The target is an anti-sigma factor antagonist from an Actinomycetes bacterium, and the sequence shown may be one domain of it.

Target: MGVGFEAEVDAGVVRIALSGDLDVSTAPSVEERLVELEDGGAERVILDLRGLGFIDSTGLSLLINADRRARRAGRRVTIVSGTGAPRRILETTGLKGRLDIVEDEPSSADAAEG

The binder is a nanobody, a single antibody domain that usually meets its target through three loops, CDR1, CDR2 and CDR3. Residues in both chains are numbered sequentially along the sequence shown.

Starting design: QVQLVESVGGLVQPGDSLRLSCAASGPRSDFLSMAWFRQVPGKEREFVSHISWGGRANYADSVEGRFTISRDSAKRTVYLQMNTLAPEDTAAYYCAASTKWSDSYSDPSVYSSWGQGTLVTVSS

Here is the predicted structure of the unmutated complex.
Amino acid sequence: MGVGFEAEVDAGVVRIALSGDLDVSTAPSVEERLVELEDGGAERVILDLRGLGFIDSTGLSLLINADRRARRAGRRVTIVSGTGAPRRILETTGLKGRLDIVEDEPSSADAAEG
Amino acid sequence: QVQLVESVGGLVQPGDSLRLSCAASGPRSDFLSMAWFRQVPGKEREFVSHISWGGRANYADSVEGRFTISRDSAKRTVYLQMNTLAPEDTAAYYCAASTKWSDSYSDPSVYSSWGQGTLVTVSS
């Protein structure tokens, strides 16, 4: 099964919802699209993983690289983990303390003010 | 409510160039994609060009190499530079925009905002 990628912009905040599997076969195309949206100058990115059923080390590297790119550019990436497999993997790998992770999506108005 | 306004088109000769612009008006006009379509009376709206948030451009085969889409740095205005115009380019040109991502950028149904259209006539 592949990966779904939905994105929308509102008030300078780009929200990206991923679904399906984020792994070695799907991560490169997701990263290409993510970088394109970052290069467009979004002030804030919300990366919503609640629709993922699976994420592997390649998918985790994508998240780490997105955070690194954002920090270099003075921007924020917030990751919405939900309560499923992405949250468990982020906790197990110790990334919860290194990335800006929330369980539930902040509102667009709140995100725009941050 | 976002409104898209195209520049005035024109009547030109074959081989001429013309530049169209489309400006977004409203409090906030954030778009992940903007596009140009055209329509000849009696025919369906035809894809011309698309530009993504990051600046990547796509073109219909019939205009590739002759038309160039671009955006200003403020990202409120999209342009279509039309070179080497021919009578078959005669149409009403429409600007379109979406706040949502879609790989189906040539499908009119993915765009939520549309301009009123501007007529470009290339004499035969």

The starting design had no settled place on the target: its modelled pose was too uncertain to say which residues touched. What could be read was its loop chemistry. CDR1 held R28, D30, F31 and L32; CDR2 held S52, W53, two glycines and R56; CDR3 held K100, W101 and D103. The target's sequence is rich in acidic residues.

Every structure and every binding outcome below was computed, not measured in a laboratory. Each round compared a variant with the current lead, the best design so far.

## Round 1: K100L

K100L replaced a charged CDR3 lysine with greasy leucine. Predicted affinity against the current lead: down. The starting design stayed the lead. Neither version had a dependable pose, so no contact explains the drop. Losing a positive charge against an acidic target may have contributed.

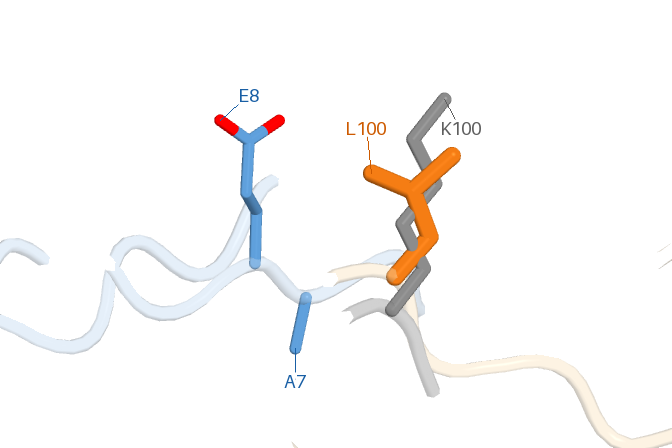
Close-up of K100L, with the old side chain gray, the new one orange, and target residues A7 and E8 blue. Only one of the repeated predictions is pictured each time, with dashes for its possible hydrogen bonds; the text counts only contacts that most of the models share.

## Round 2: S52D, G54D and T99I

Two CDR2 changes, S52D and G54D, added negative charge, while T99I made CDR3 greasier. The binder carrying all three was predicted to underperform the current lead, which was kept. The models gave no trustworthy contacts before or after. Extra acid facing an acidic target is a plausible problem, but the three effects cannot be separated.

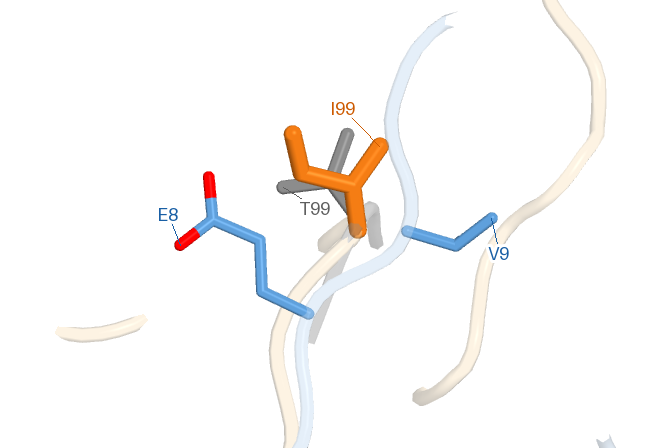
Close-up of T99I in CDR3, near target residues E8 and V9.

## Round 3: G54E

G54E put a long, acidic side chain where CDR2 had a glycine. As a variant of the current lead, it was predicted to be a weaker binder, so the lead did not change. This was a single change, so the loss belongs to it. The contacts remained unresolved; added bulk and negative charge are the likeliest suspects.

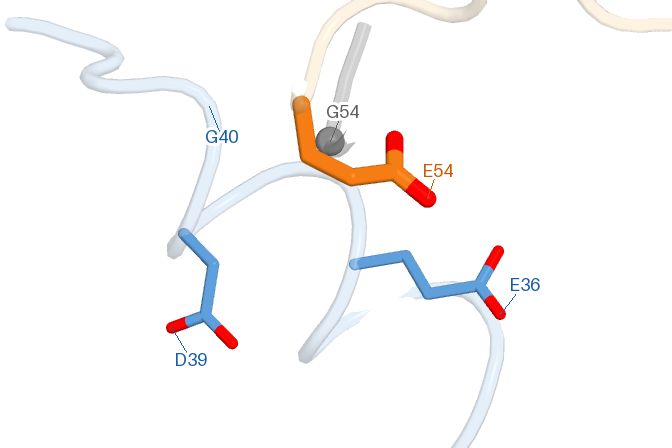
Close-up of G54E in CDR2, near target residues E36, D39 and G40.

## Round 4: R56Y, K100H and W101R

R56Y removed a positive charge from CDR2. In CDR3, K100H weakened another, and W101R exchanged a large aromatic ring for a charged chain. Predicted affinity: down, with the lead retained. No reliable interface was available for either design, and the loss cannot be assigned to any one change.

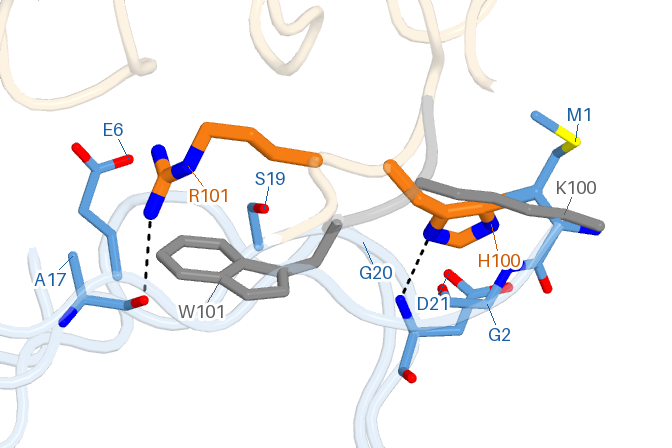
Close-up of W101R and K100H, with the old binder laid onto the new pose, near target residues E6, D21 and others.

## Round 5: R56K

R56K exchanged one positively charged CDR2 residue for another. The binder carrying it was predicted to match the current lead, which stayed in place. The lead's own contacts were unclear, but the variant's model rested K56 against the target's E36. Keeping the positive charge probably explains why so little changed.

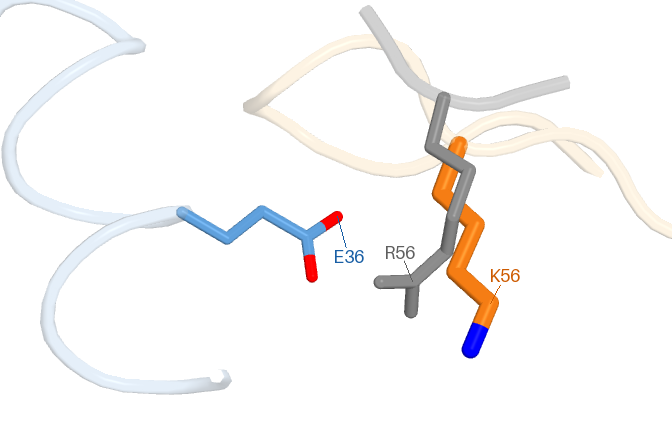
Close-up of R56K in CDR2, beside target residue E36.

## Round 6: D30S, G54Y and W101N

This round touched all three loops: D30S removed a negative charge, G54Y filled a glycine position with an aromatic ring, and W101N took a ring away. As a variant of the current lead, the combination was predicted to bind less well, and it was set aside. With no clear pose on either side, the cause stays open.

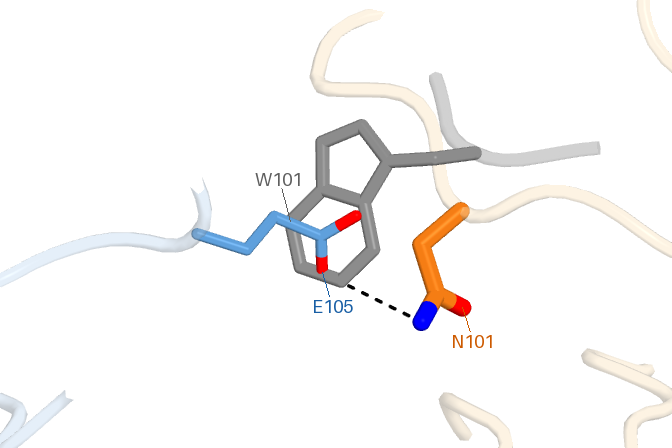
Close-up of W101N, with the old binder laid onto the new pose, near target residue E105.

## Round 7: F31W, R56Y and D103Y

F31W enlarged an aromatic residue in CDR1, while R56Y and D103Y replaced charged residues with tyrosine. Predicted affinity: down, and the lead carried on unchanged. The models could not locate these residues reliably. Two charges vanished together, so neither can be blamed alone.

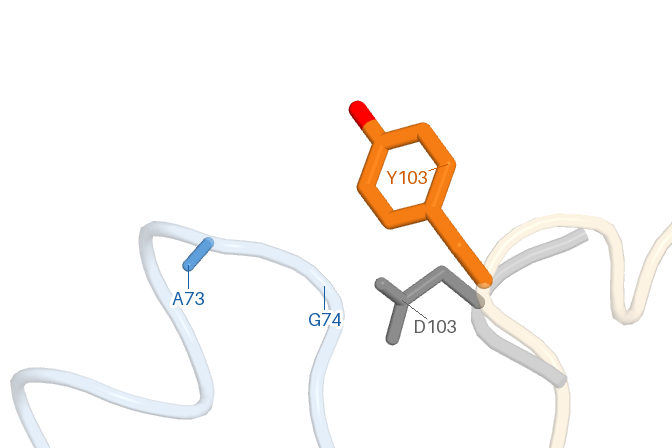
Close-up of D103Y, with the old binder laid onto the new pose, near target residues A73 and G74.

## Round 8: L32H, R56L and D103R

L32H made a greasy CDR1 position polar, R56L did the reverse in CDR2, and D103R flipped a charge in CDR3. The binder carrying these changes was predicted to underperform the current lead, which was kept. Again there were no firm contacts to compare, and the shared loss has no single identifiable source.

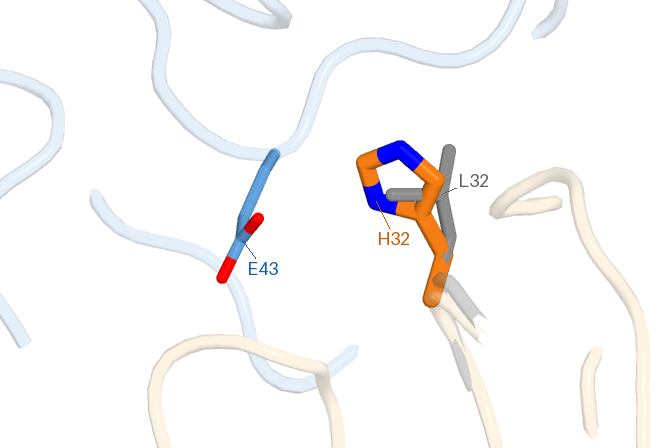
Close-up of L32H, with the old binder laid onto the new pose, near target residue E43.

## Round 9: S52F, R56M and D103Y

S52F brought an aromatic ring into CDR2, R56M replaced arginine with an uncharged chain, and D103Y removed a CDR3 acid. As a variant of the current lead, this was predicted to be a weaker binder, so the lead stood. The interface was still unresolved. Any benefit from the ring at 52 could have been hidden by its companions.

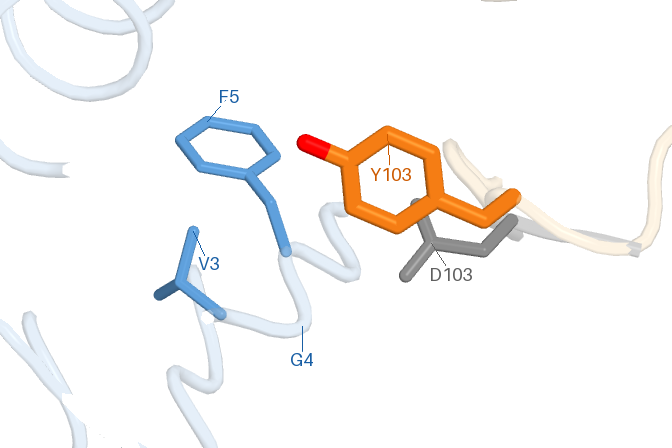
Close-up of D103Y, with the old binder laid onto the new pose, near target residues V3, G4 and F5.

## Round 10: D30P

D30P replaced a charged CDR1 residue with rigid, uncharged proline. Predicted affinity: down, with no change of lead. The loss belongs to this one change, though no dependable contact shows how it arose. Losing the acid's charge and polarity is one possible reason.

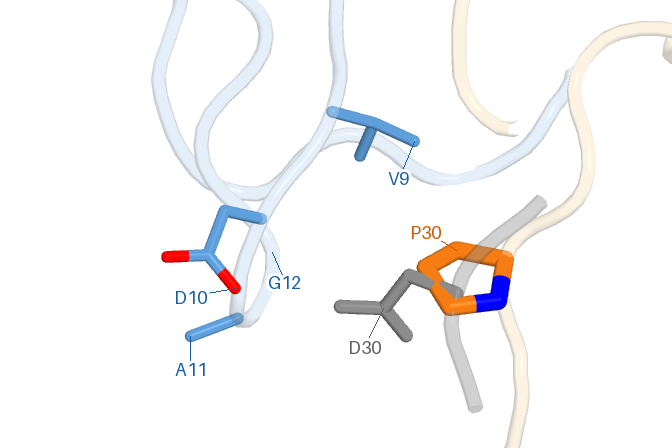
Close-up of D30P in CDR1, near target residues V9, D10, A11 and G12.

## Round 11: S52Y

S52Y replaced a small CDR2 serine with a large aromatic tyrosine. The binder carrying it was predicted to outperform the current lead, and it became the new lead. S52 had no settled partner before; Y52 now lay against the target's E36. The larger surface of tyrosine probably helped, and from here the lead's contacts could be read.

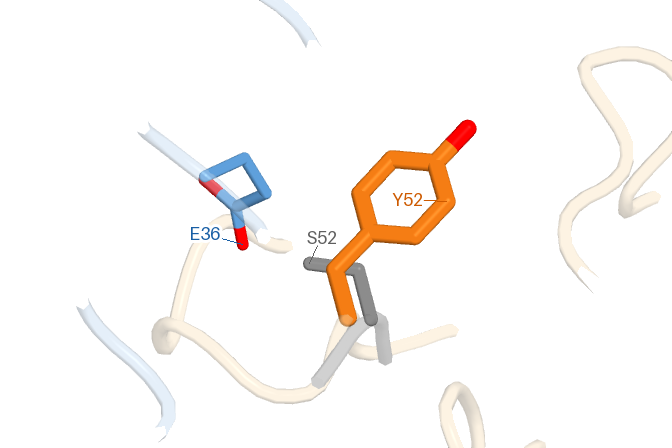
Close-up of S52Y in CDR2, against target residue E36.

## Round 12: R56P

R56P put an uncharged, rigid residue at the CDR2 position where lysine had already been tried. As a variant of the current lead, it was predicted to be a far weaker binder, and the S52Y design remained the lead. There, R56 formed a salt bridge with the target's E32, and its backbone hydrogen-bonded to E36. The variant had no clear pose. Proline cannot supply the positive charge, which likely explains much of the loss.

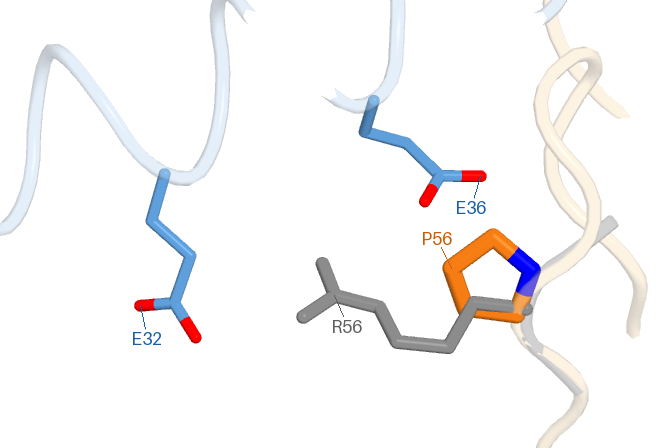
Close-up of R56P, with the variant laid onto the earlier design's pose, near target residues E32 and E36.

## Round 13: D30G, L32F and Y52S

D30G and L32F altered CDR1, while Y52S returned CDR2 to its original serine. Predicted affinity: sharply down; the lead was unchanged. In the lead, D30 lay against V9 and its side chain hydrogen-bonded to the backbone of G12. L32 nestled among A7, E8, V9 and L37, and Y52 covered E36. None of these contacts could be confirmed in the variant. Y52S undid an earlier gain, so it probably contributed, but the other two shares are unknown.

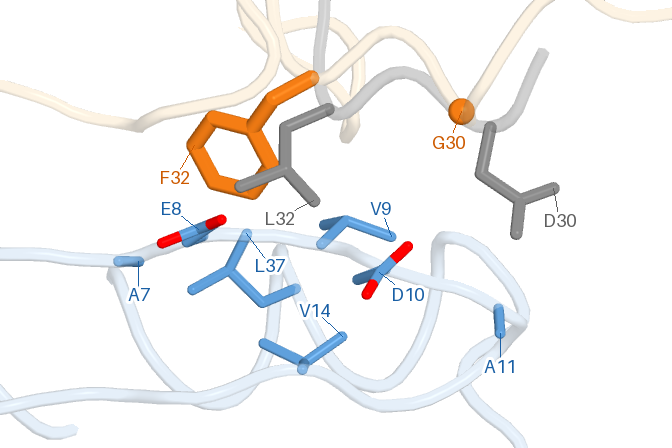
Close-up of L32F and D30G in CDR1, near target residues including V9 and L37.

## Round 14: R28N, G54K and W101F

R28N removed a CDR1 charge, G54K added one in CDR2, and W101F shrank an aromatic residue in CDR3. The binder carrying all three was predicted to fall far short of the current lead, which was kept. In that lead, R28 formed a salt bridge with D10, and the backbone of G54 hydrogen-bonded to E36. W101 spread over F5, A7, R33, E36 and L37, with a backbone-to-backbone hydrogen bond to A7. The variant's pose was unclear, and the trio leaves the blame undivided.

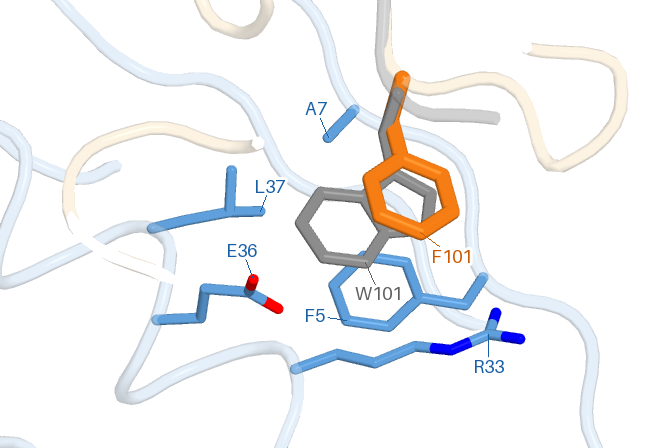
Close-up of W101F in CDR3, near target residues F5, A7, R33, E36 and L37.

## Round 15: W53Y

W53Y replaced one aromatic CDR2 residue with a smaller one bearing a hydroxyl. As a variant of the current lead, it was predicted to be a stronger binder, and it took over as lead. W53 had touched V9, V14 and G40, with a side-chain hydrogen bond to the backbone of G40. Y53 gave up V9 and that bond but lay against V14, L37, G40 and A42. Nearby, G54 gained a backbone-to-backbone hydrogen bond with E36. The smaller ring may simply have fitted better.

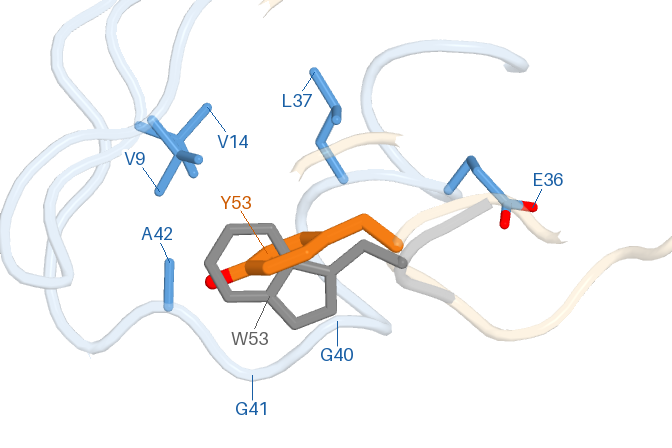
Close-up of W53Y in CDR2, near target residues V14, L37, G40 and A42.

## Round 16: R56K

R56K was tried again, now on the W53Y design. Predicted affinity: flat, so the lead stayed. R56 was making a backbone hydrogen bond to E36; K56 kept it and added a salt bridge with E32. That extra contact brought no predicted gain. As before, the two basic residues seemed interchangeable.

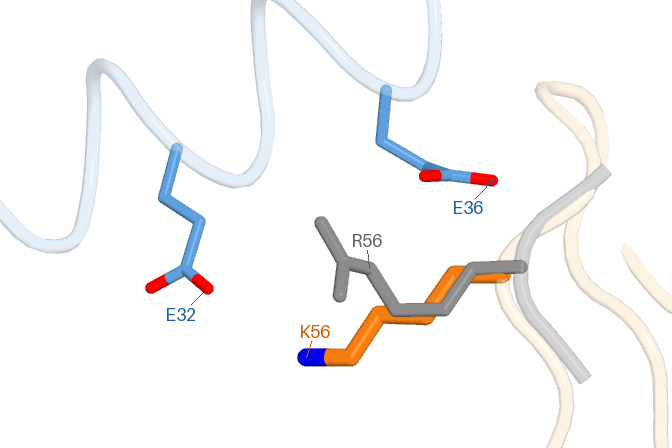
Close-up of R56K in CDR2, near target residues E32 and E36.

## Round 17: A57T

A57T added a small polar side chain at the edge of CDR2. The binder carrying it was predicted to match the current lead, which was retained. Neither A57 nor T57 held a steady contact with the target, which fits the flat result. Elsewhere, the side chain of K75 picked up a hydrogen bond to the backbone of G40, without a visible benefit.

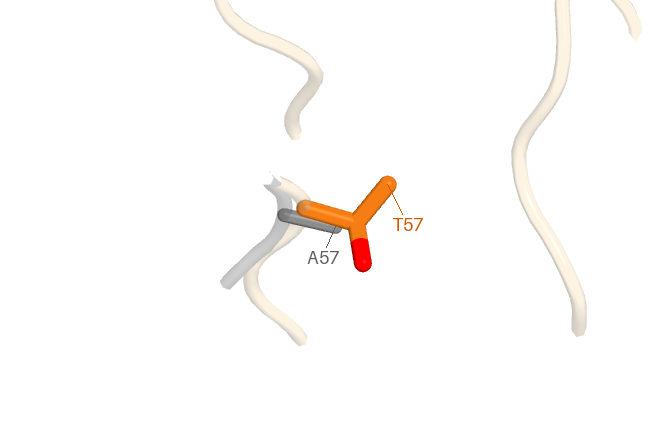
Close-up of A57T, where no target residue is close enough to be drawn.

## Round 18: R28N, S33L and A57T

R28N and S33L changed CDR1, and A57T returned alongside them. As a variant of the current lead, the combination was predicted to bind better, and it became the new lead. R28's salt bridge with D10 gave way to N28's side-chain hydrogen bonds to D10 and to the backbone of A11. Y53 also gained a side-chain hydrogen bond to the backbone of A42. Positions 33 and 57 touched nothing steadily. A57T alone had been neutral, so the gain probably involved R28N, S33L or their combination.

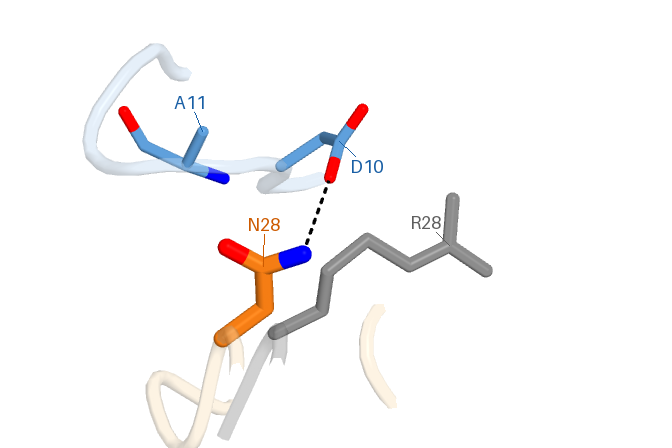
Close-up of R28N in CDR1, near target residues D10 and A11.

## Round 19: Y52N, G55R and R56D

All three changes fell in CDR2: Y52N removed a ring, G55R added a long charged chain, and R56D reversed a charge. Predicted affinity: sharply down, leaving the lead as it was. N52 replaced Y52's broad contact with a hydrogen bond to E36. G55 lost its backbone hydrogen bond to E36, and R55 only grazed D39. R56 had bridged E32 and E36; D56 instead sat near E36 with the same negative charge. G54's backbone bonds to E36 disappeared too. Charge repulsion probably hurt, though the shares cannot be separated.

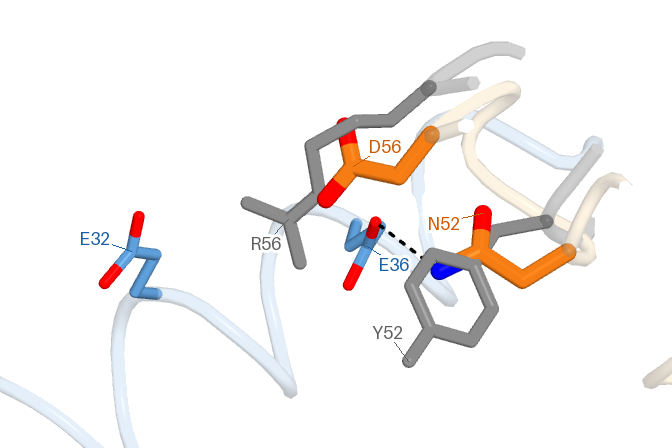
Close-up of R56D and Y52N in CDR2, near target residues E32 and E36.

## The final design

The best design overall was the round 18 lead, carrying R28N, S33L, S52Y, W53Y and A57T. It was predicted to bind far better than the start, with a confidently modelled interface.

Final design: QVQLVESVGGLVQPGDSLRLSCAASGPNSDFLLMAWFRQVPGKEREFVSHIYYGGRTNYADSVEGRFTISRDSAKRTVYLQMNTLAPEDTAAYYCAASTKWSDSYSDPSVYSSWGQGTLVTVSS

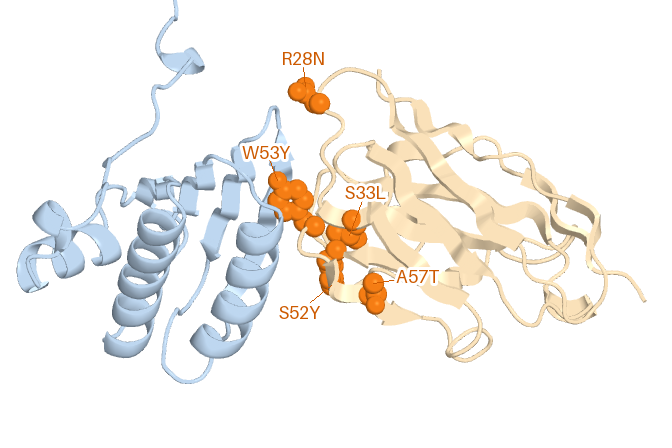
The whole final complex, with the target pale blue, the binder pale orange, and side chains that differ from the start shown as orange spheres.

## What this target wants from a binder

The predictions favor a CDR2 built around the target's acidic E32 and E36. Position 56 wants a positive charge: arginine and lysine were equivalent, proline alone was far worse, and uncharged or acidic replacements appeared only in losing combinations. Position 52 favors tyrosine over serine, and position 53 tyrosine over tryptophan. Glycine suits position 54, where glutamate alone lost and other side chains lost in company. G55 also offers a backbone bond to E36, but its replacement was tested only in a group.

In CDR1, L32 covers a largely greasy patch, and D30 is best kept, since proline there lost on its own. N28 is promising but unproven alone, having appeared in both a winning and a losing combination.

In CDR3, K100 is worth keeping, as leucine lost alone. W101 fills a broad surface and D103 pairs with the target's R33; changes to either always lost, but never in isolation. Above all, avoid adding negative charge beside E32 and E36, and do not count contacts as gains by themselves: some new ones changed nothing in the predictions.